# Fitting a nanobody to a helical face of a DUF2089 protein

How can a binder cover greasy side chains while satisfying the charged and polar groups beside them? This largely helical site on a DUF2089 domain-containing protein from Thermotogota poses that problem, mixing tryptophan, methionine and valine with aspartate, asparagine and arginine.

Target sequence: MHDVLKKCPVCGGRLFATSLKCLNCKSTFQGRFSLNEFSTLSQDALNFLRVYLKNRGNLSKVAEIMNISYPTAHVWFSNVLKQLGYLQPSEQVGKTFYVDVADVLEDLENGDINFQEALNVLKTGKKRRDSS

Starting nanobody: QVQLQESGGGLVQAGGSLRLSCAASGSTYTFNRSGWYRQAPGKLRELVAAIDFFGLLEYADSVKGRFTISRDNAKNTVYLQMNSLKAEDTAVYYCNALRMYGTDVSHYWGQGTQVTVSS

Predicted starting complex, target first:
């Protein structure tokens, strides 16, 4: 079974489904069925998200598993957020990554990162707006 | 299976240049991150440069402005252009690649290539 197409291969437009079949009882349903934003993730972003979720959202643990720096893990996470459409249009991914200060301080408190790692992330990361 | 083969190392005068290559064989897929590490005698292996799945470039502070990492996807090869070489750049340079497949994470390492910078 193949993954759902991310976009129309002719024009690049968005897709919707018209037919679903139950794998268990074989019932078929005809209609207009939307695809969610996760279906549009690049394979790299989807695989990163899977590792992230398997580790219960612990970015410091993900960084350890992948042998990458904690700031780099934040950049990768920001790329996923951008592909999902969860970042504002003015926010760039690549050189810039976004941090939630509370999450970084929690990682420090739990011993997942040391003080210098936390400081580097807070100095170099762009803080997401609270509640605004 | 997957093998990484470094080439381009050798002896060079301080201020000179070398270009390292890392060719991947036994695989047709693109790695999520490829990079270069180095280890001098009696020192820990350190990251030199890396390129990841969205094109972000990382460099160690000690090599910024002198070294450039690049990738040729058609040849499945990663390059490290090393300019303005210094004696402290003397080390064994290792190619590294990362693959994510589903929830699995795999790391691959080359055997290393010696770079020696004479004064």

All structures and outcomes here are computed predictions, untested by experiment. Numbering runs sequentially along each chain, without an antibody scheme. Every edit is to the binder, whose binding loops are CDR1, CDR2 and CDR3. Each mutant is built from and compared with the current lead, the best design so far.

## The CDR1 arginine

Problem: Does Arg33→Tyr damage predicted binding?

Solution: It does; predicted binding suffers. Arg33 lies against target Ile68 and Trp76. The mutant cannot be placed reliably, so we can only infer that a rigid ring substitutes poorly for the long, charged side chain.

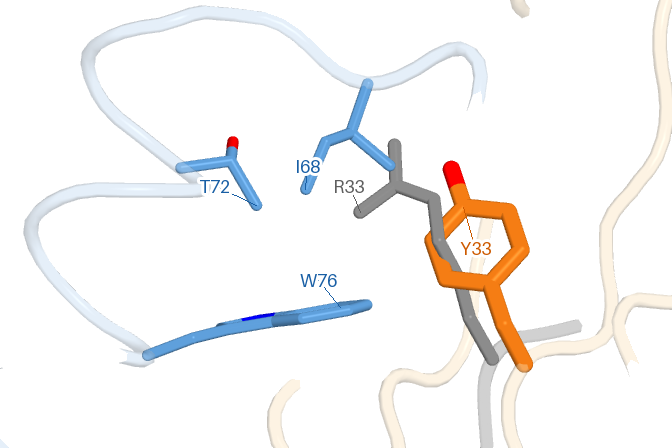
Arg33→Tyr near target Ile68 and Trp76, with the old side chain gray, the new orange and target residues blue. Each close-up shows one of several predicted models, with close polar atoms joined by dashes; the text goes by what most predictions agree on, which may be fewer bonds.

Problem: What is the impact of Arg33→Lys?

Solution: Predicted binding strength falls sharply, and no dependable pose emerges. Lysine keeps the charge, which suggests that arginine's flat guanidinium group or its reach matters beside target Trp76.

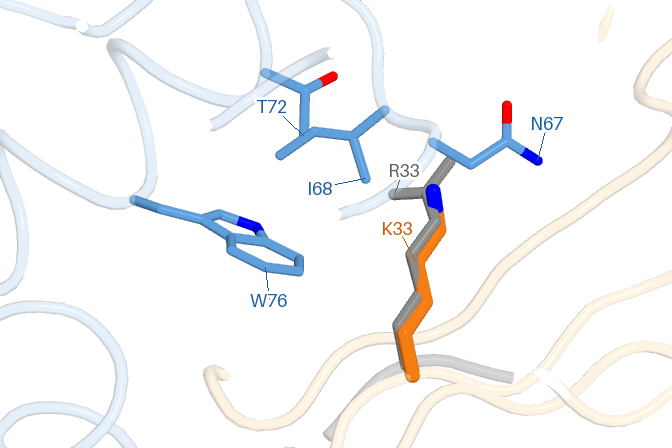
Arg33→Lys near target Ile68 and Trp76.

## Across CDR2 and CDR3

Problem: How do Leu56→His and Gly102→Tyr change binding?

Solution: They boost predicted binding, making this mutant the current lead. His56 touches target Val75 as leucine does. Tyr102 keeps the backbone hydrogen bond to target Asn47 and adds packing against target Arg50. That extra surface may help, but other contacts shift too, and neither edit is tested alone.

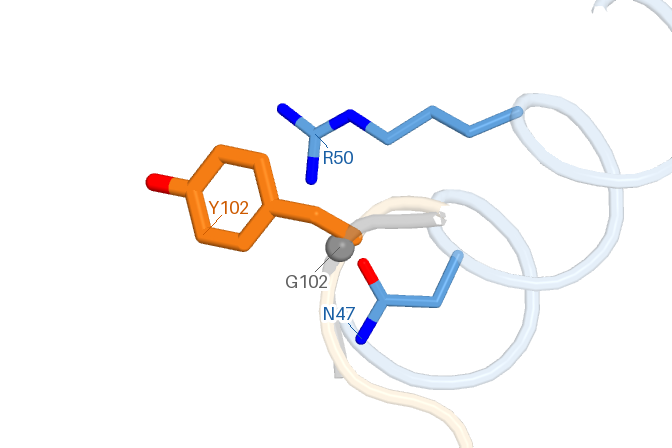
Gly102→Tyr with target Asn47 and Arg50.

Problem: Does the mutant with Phe53→Tyr, Leu98→Met and Tyr102→Ala outperform the current lead?

Solution: No; predicted binding is on par, and the lead stays. Tyr53 adds hydrogen bonds to target Asn79 and the target Ala45 backbone, and Met98 reaches target Trp76, while Ala102 gives up target Arg50. Gains and losses may cancel.

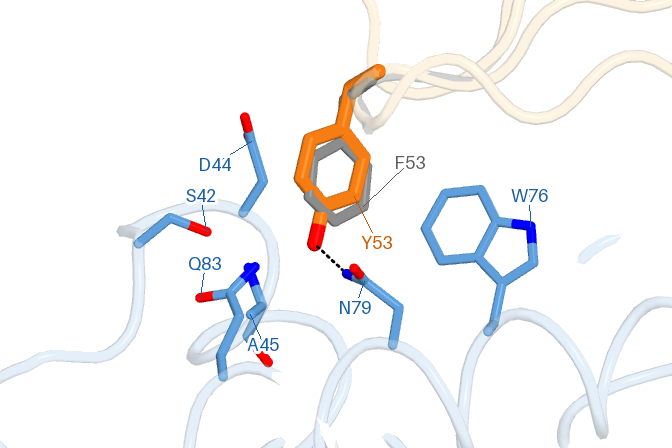
Phe53→Tyr with target Ala45, Trp76 and Asn79.

Problem: Do Phe53→Leu, Leu98→Met and Tyr102→Asp damage predicted binding?

Solution: They do; modelled binding weakens. Leu53 keeps target Asp44 but loses target Ala45 and Trp76, while Met98 stays on target Met66. Binder Asp102 and Asp104 form salt bridges to target Arg50 and Lys54, respectively, apparently too little to replace the lost aromatic packing.

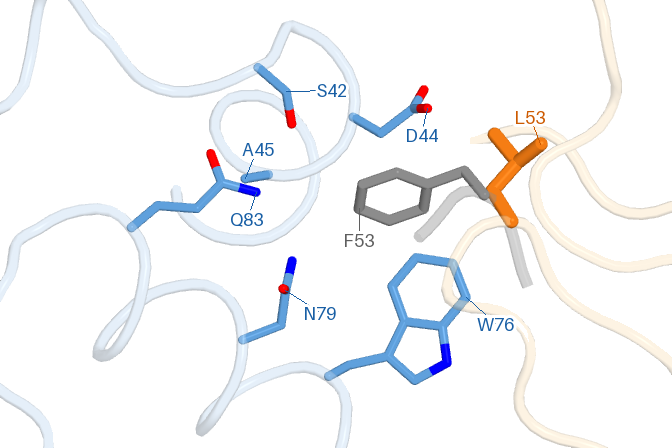
Phe53→Leu with target Asp44, Ala45 and Trp76.

## Around target Asp44 and Trp76

Problem: What is the impact of Asn32→Leu, Phe54→Leu and Leu98→Ala?

Solution: Computed binding strength drops steeply, with no reliable pose. Leucine cannot supply Asn32's side-chain hydrogen bonding toward target Asp44. The other edits remove a ring from target Val75, Trp76 and Asn79 and shorten a side chain touching target Met66. Any of these could contribute.

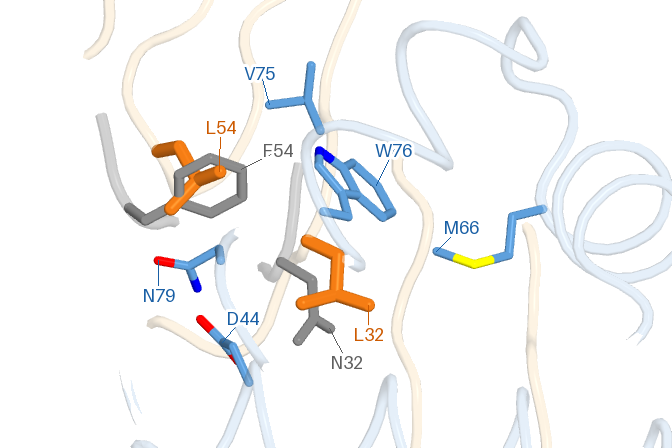
Phe54→Leu and Asn32→Leu near target Asp44, Val75 and Trp76.

Problem: How does Asn32→Ser change binding?

Solution: It boosts predicted binding and joins the current lead. Serine keeps both the hydrogen bond to target Asp44 and contact with target Trp76. Binder Met100 gains packing with target Asn47, and binder Val105 with target Met66, so the smaller polar residue may let the loops settle better.

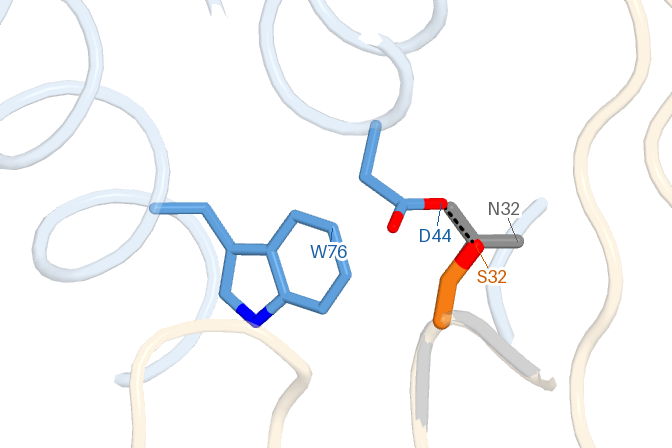
Asn32→Ser with target Asp44 and Trp76.

Problem: Does the Phe54→Tyr mutant outperform the current lead?

Solution: No; it is predicted to underperform. The ring keeps target Trp76 and Asn79 but loses target Val75, and binder Ser32 and His56 also lose packing. The added hydroxyl probably displaces a well-seated ring.

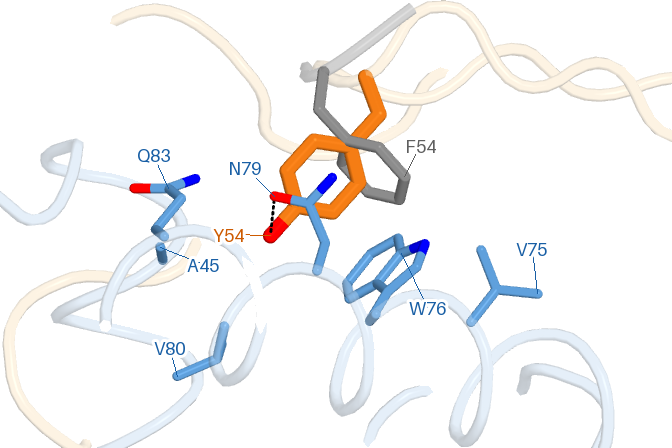
Phe54→Tyr with target Val75, Trp76 and Asn79.

Problem: Do Asp52→Glu and Val105→Ser damage predicted binding?

Solution: They do; predicted binding suffers badly, and the pose is uncertain. Asp52 hydrogen-bonds to target Trp76, while Val105 covers target Val51, Ile65 and Met66. A longer acid may misplace that bond, and serine seems poorly suited to the greasy patch.

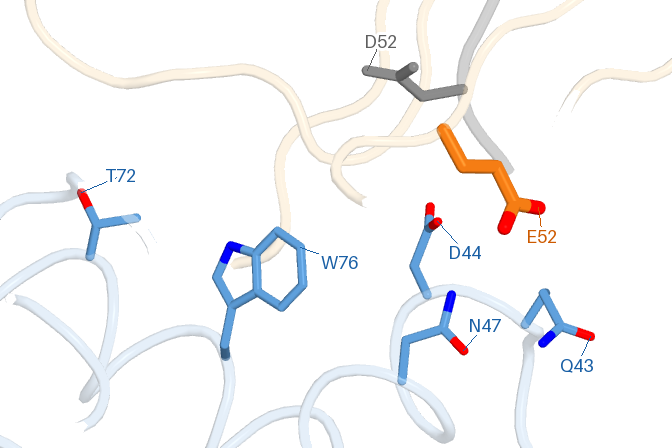
Asp52→Glu near target Thr72 and Trp76.

Problem: What is the impact of Ser32→Arg, Phe53→Tyr and Tyr102→Gln?

Solution: Expected binding strength decreases greatly. Arg32 forms a salt bridge with target Asp44 and Tyr53 adds hydrogen bonds, but Arg32 leaves target Trp76 and Gln102 leaves target Arg50. The new polar contacts may not repay the lost packing and the cost of shedding water.

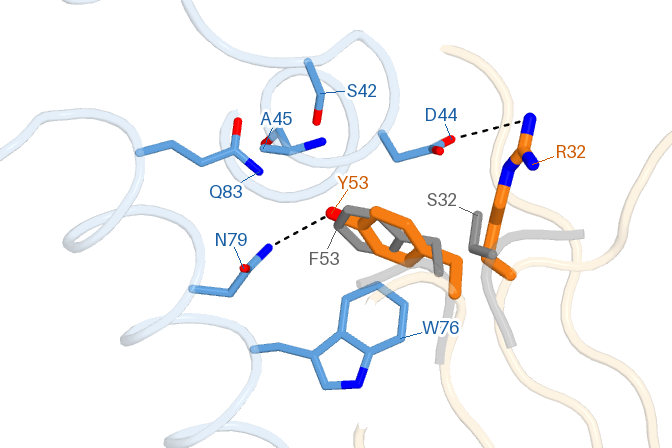
Phe53→Tyr and Ser32→Arg with target Asp44, Trp76 and Asn79.

## CDR3 and the neighbouring loops

Problem: How do Met100→Ile and Val105→Trp change binding?

Solution: They erode predicted binding. Both positions keep their partners, including target Phe48 and Val51, respectively. Trp105 gains a hydrogen bond to the target Ile65 backbone, while binder His107 switches its bond from there to target Met66, and binder Leu98 loses Met66. The new shapes may crowd this patch.

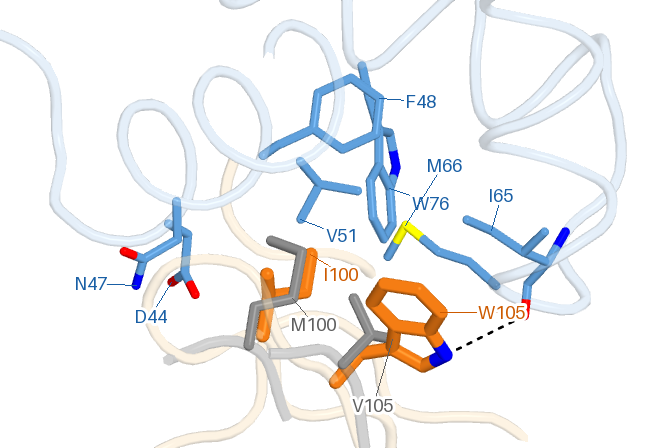
Met100→Ile and Val105→Trp with target Phe48, Ile65 and Met66.

Problem: Does the mutant with Glu58→Tyr, Tyr101→Phe and Tyr102→Leu outperform the current lead?

Solution: No; its modelled binding is weaker. Tyr58 loses the hydrogen bond to target Thr72 and finds no stable partner, and Leu102 loses target Arg50. Position 101 only grazes target Asn47 either way, making the other two edits likelier causes.

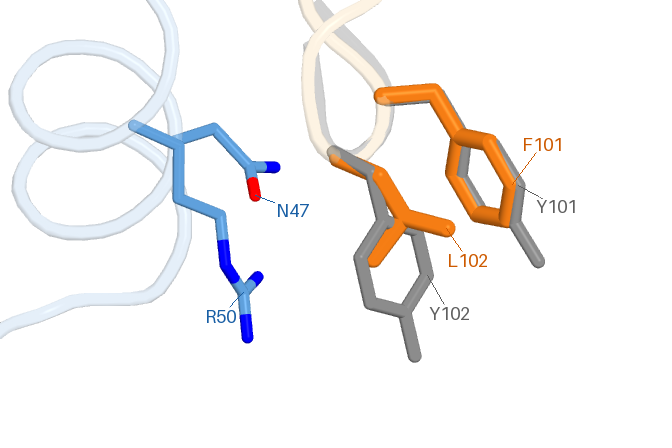
Tyr102→Leu and Tyr101→Phe with target Asn47 and Arg50.

Problem: Do Arg33→Met, Phe54→Gln and His56→Met damage predicted binding?

Solution: They do; computed binding suffers severely. Met33 retains arginine's packing partners without its charge. Gln54 loses target Val75 and Trp76, and Met56 hardly reaches Val75. Uncovering that hydrophobic surface plausibly contributes.

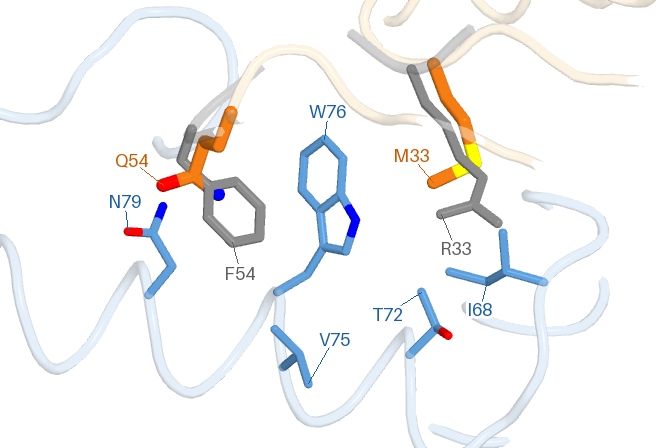
Arg33→Met and Phe54→Gln with target Ile68, Val75 and Trp76.

Problem: What is the impact of Met100→Leu, Tyr101→Asp and Thr103→Ile?

Solution: Predicted binding strength increases, and all three enter the current lead. Leu100 still meets target Asn47, Phe48, Met66 and Trp76, Asp101 only brushes Asn47, and Ile103 still lies against target Arg50 and Lys54. These unchanged contacts do not explain the gain, though isoleucine may better suit the hydrocarbon stems of those basic residues.

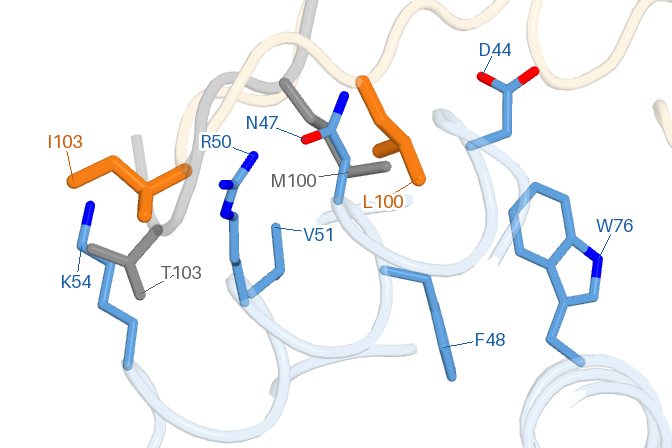
Met100→Leu and Thr103→Ile with target Phe48, Arg50 and Lys54.

## Charged positions across the interface

Problem: How do Arg33→Glu, His56→Trp and Ile103→Asp change binding?

Solution: They erode predicted binding drastically, leaving no trustworthy pose. The edits reverse a charge beside target Trp76, add bulk at target Val75 and remove a hydrophobic partner from target Arg50 and Lys54. The earlier single edits make losing Arg33 a plausible cause.

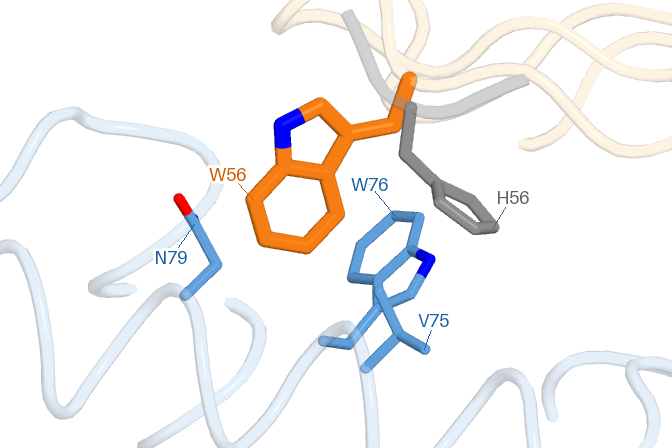
His56→Trp laid onto the earlier design's pose, with target Val75, Trp76 and Asn79.

Problem: Does the Asp52→Gly mutant outperform the current lead?

Solution: No; it is predicted to fall far behind. Glycine loses the hydrogen bond and nearly all contact with target Trp76, and binder Ser32 and Leu100 lose that ring too. New contacts elsewhere do not compensate, suggesting that Asp52 organizes the packing around the tryptophan.

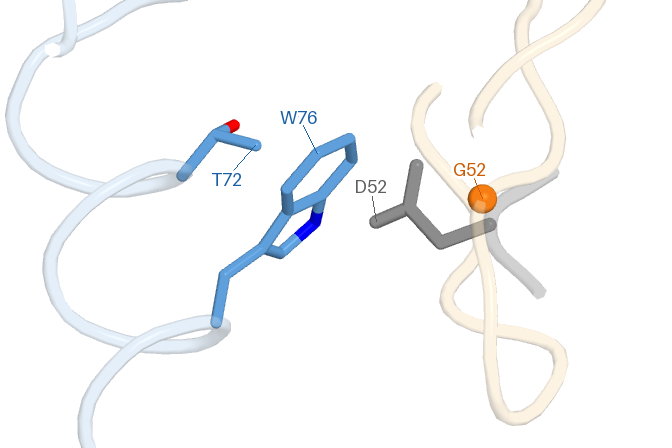
Asp52→Gly with target Thr72 and Trp76.

Problem: Does Asp101→Glu damage predicted binding?

Solution: It doesn't; predicted binding is about the same, and the current lead keeps Asp101. Either acid only skims target Asn47, so the extra length probably has little to disturb.

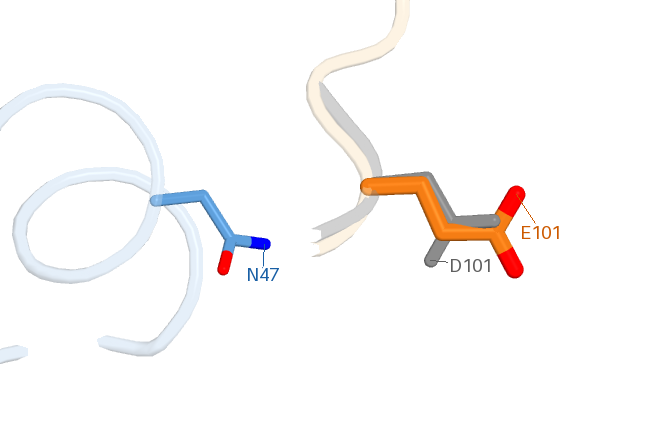
Asp101→Glu with target Asn47.

Problem: What is the impact of Asp52→Asn and Glu58→Leu?

Solution: Modelled binding strength plunges, and the mutant cannot be positioned with confidence. The original acids hydrogen-bond to target Trp76 and Thr72, respectively. Asparagine is a weaker acceptor and leucine's side chain cannot hydrogen-bond, so either edit may be responsible.

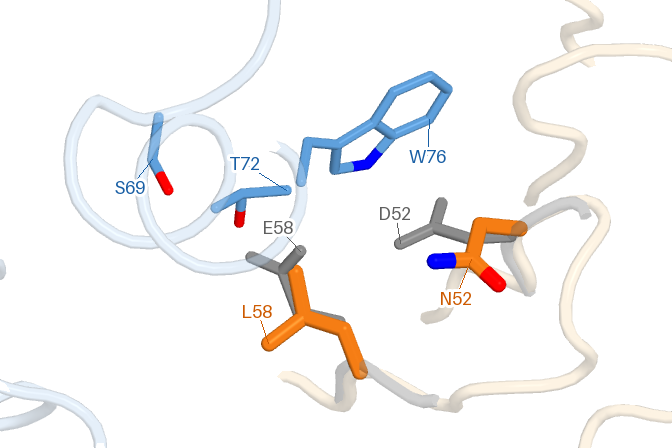
Asp52→Asn and Glu58→Leu laid onto the earlier design's pose, with target Thr72 and Trp76.

## The whole interface

The best design carries Asn32→Ser, Leu56→His, Met100→Leu, Tyr101→Asp, Gly102→Tyr and Thr103→Ile. It is predicted to bind far better than the start, with a confidently modelled interface.

Final sequence: QVQLQESGGGLVQAGGSLRLSCAASGSTYTFSRSGWYRQAPGKLRELVAAIDFFGHLEYADSVKGRFTISRDNAKNTVYLQMNSLKAEDTAVYYCNALRLDYIDVSHYWGQGTQVTVSS

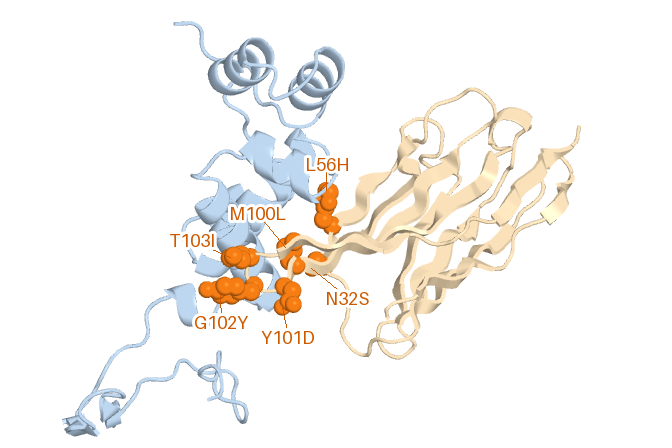
The final complex, with the target pale blue, the binder pale orange and side chains that differ from the start as orange spheres.

The predictions favor a binder that closely surrounds target Trp76. Single edits support arginine at binder position 33, aspartate at 52, phenylalanine at 54 and a small serine at 32, which also bonds to target Asp44. Combined edits suggest, less firmly, an aromatic ring at 53 and glutamate at 58 facing target Thr72.

In CDR3, they favor moderately sized hydrophobic side chains: Leu98, Leu100 and Val105 around target Met66, and Ile103 alongside Tyr102 against target Arg50. Binder position 101 accepts either acid.

They discourage replacing binder Arg33 or Asp52 and adding a hydroxyl to Phe54. Mutants with a very bulky or a polar residue at 105 also fare worse, as do those that gain salt bridges while giving up packing.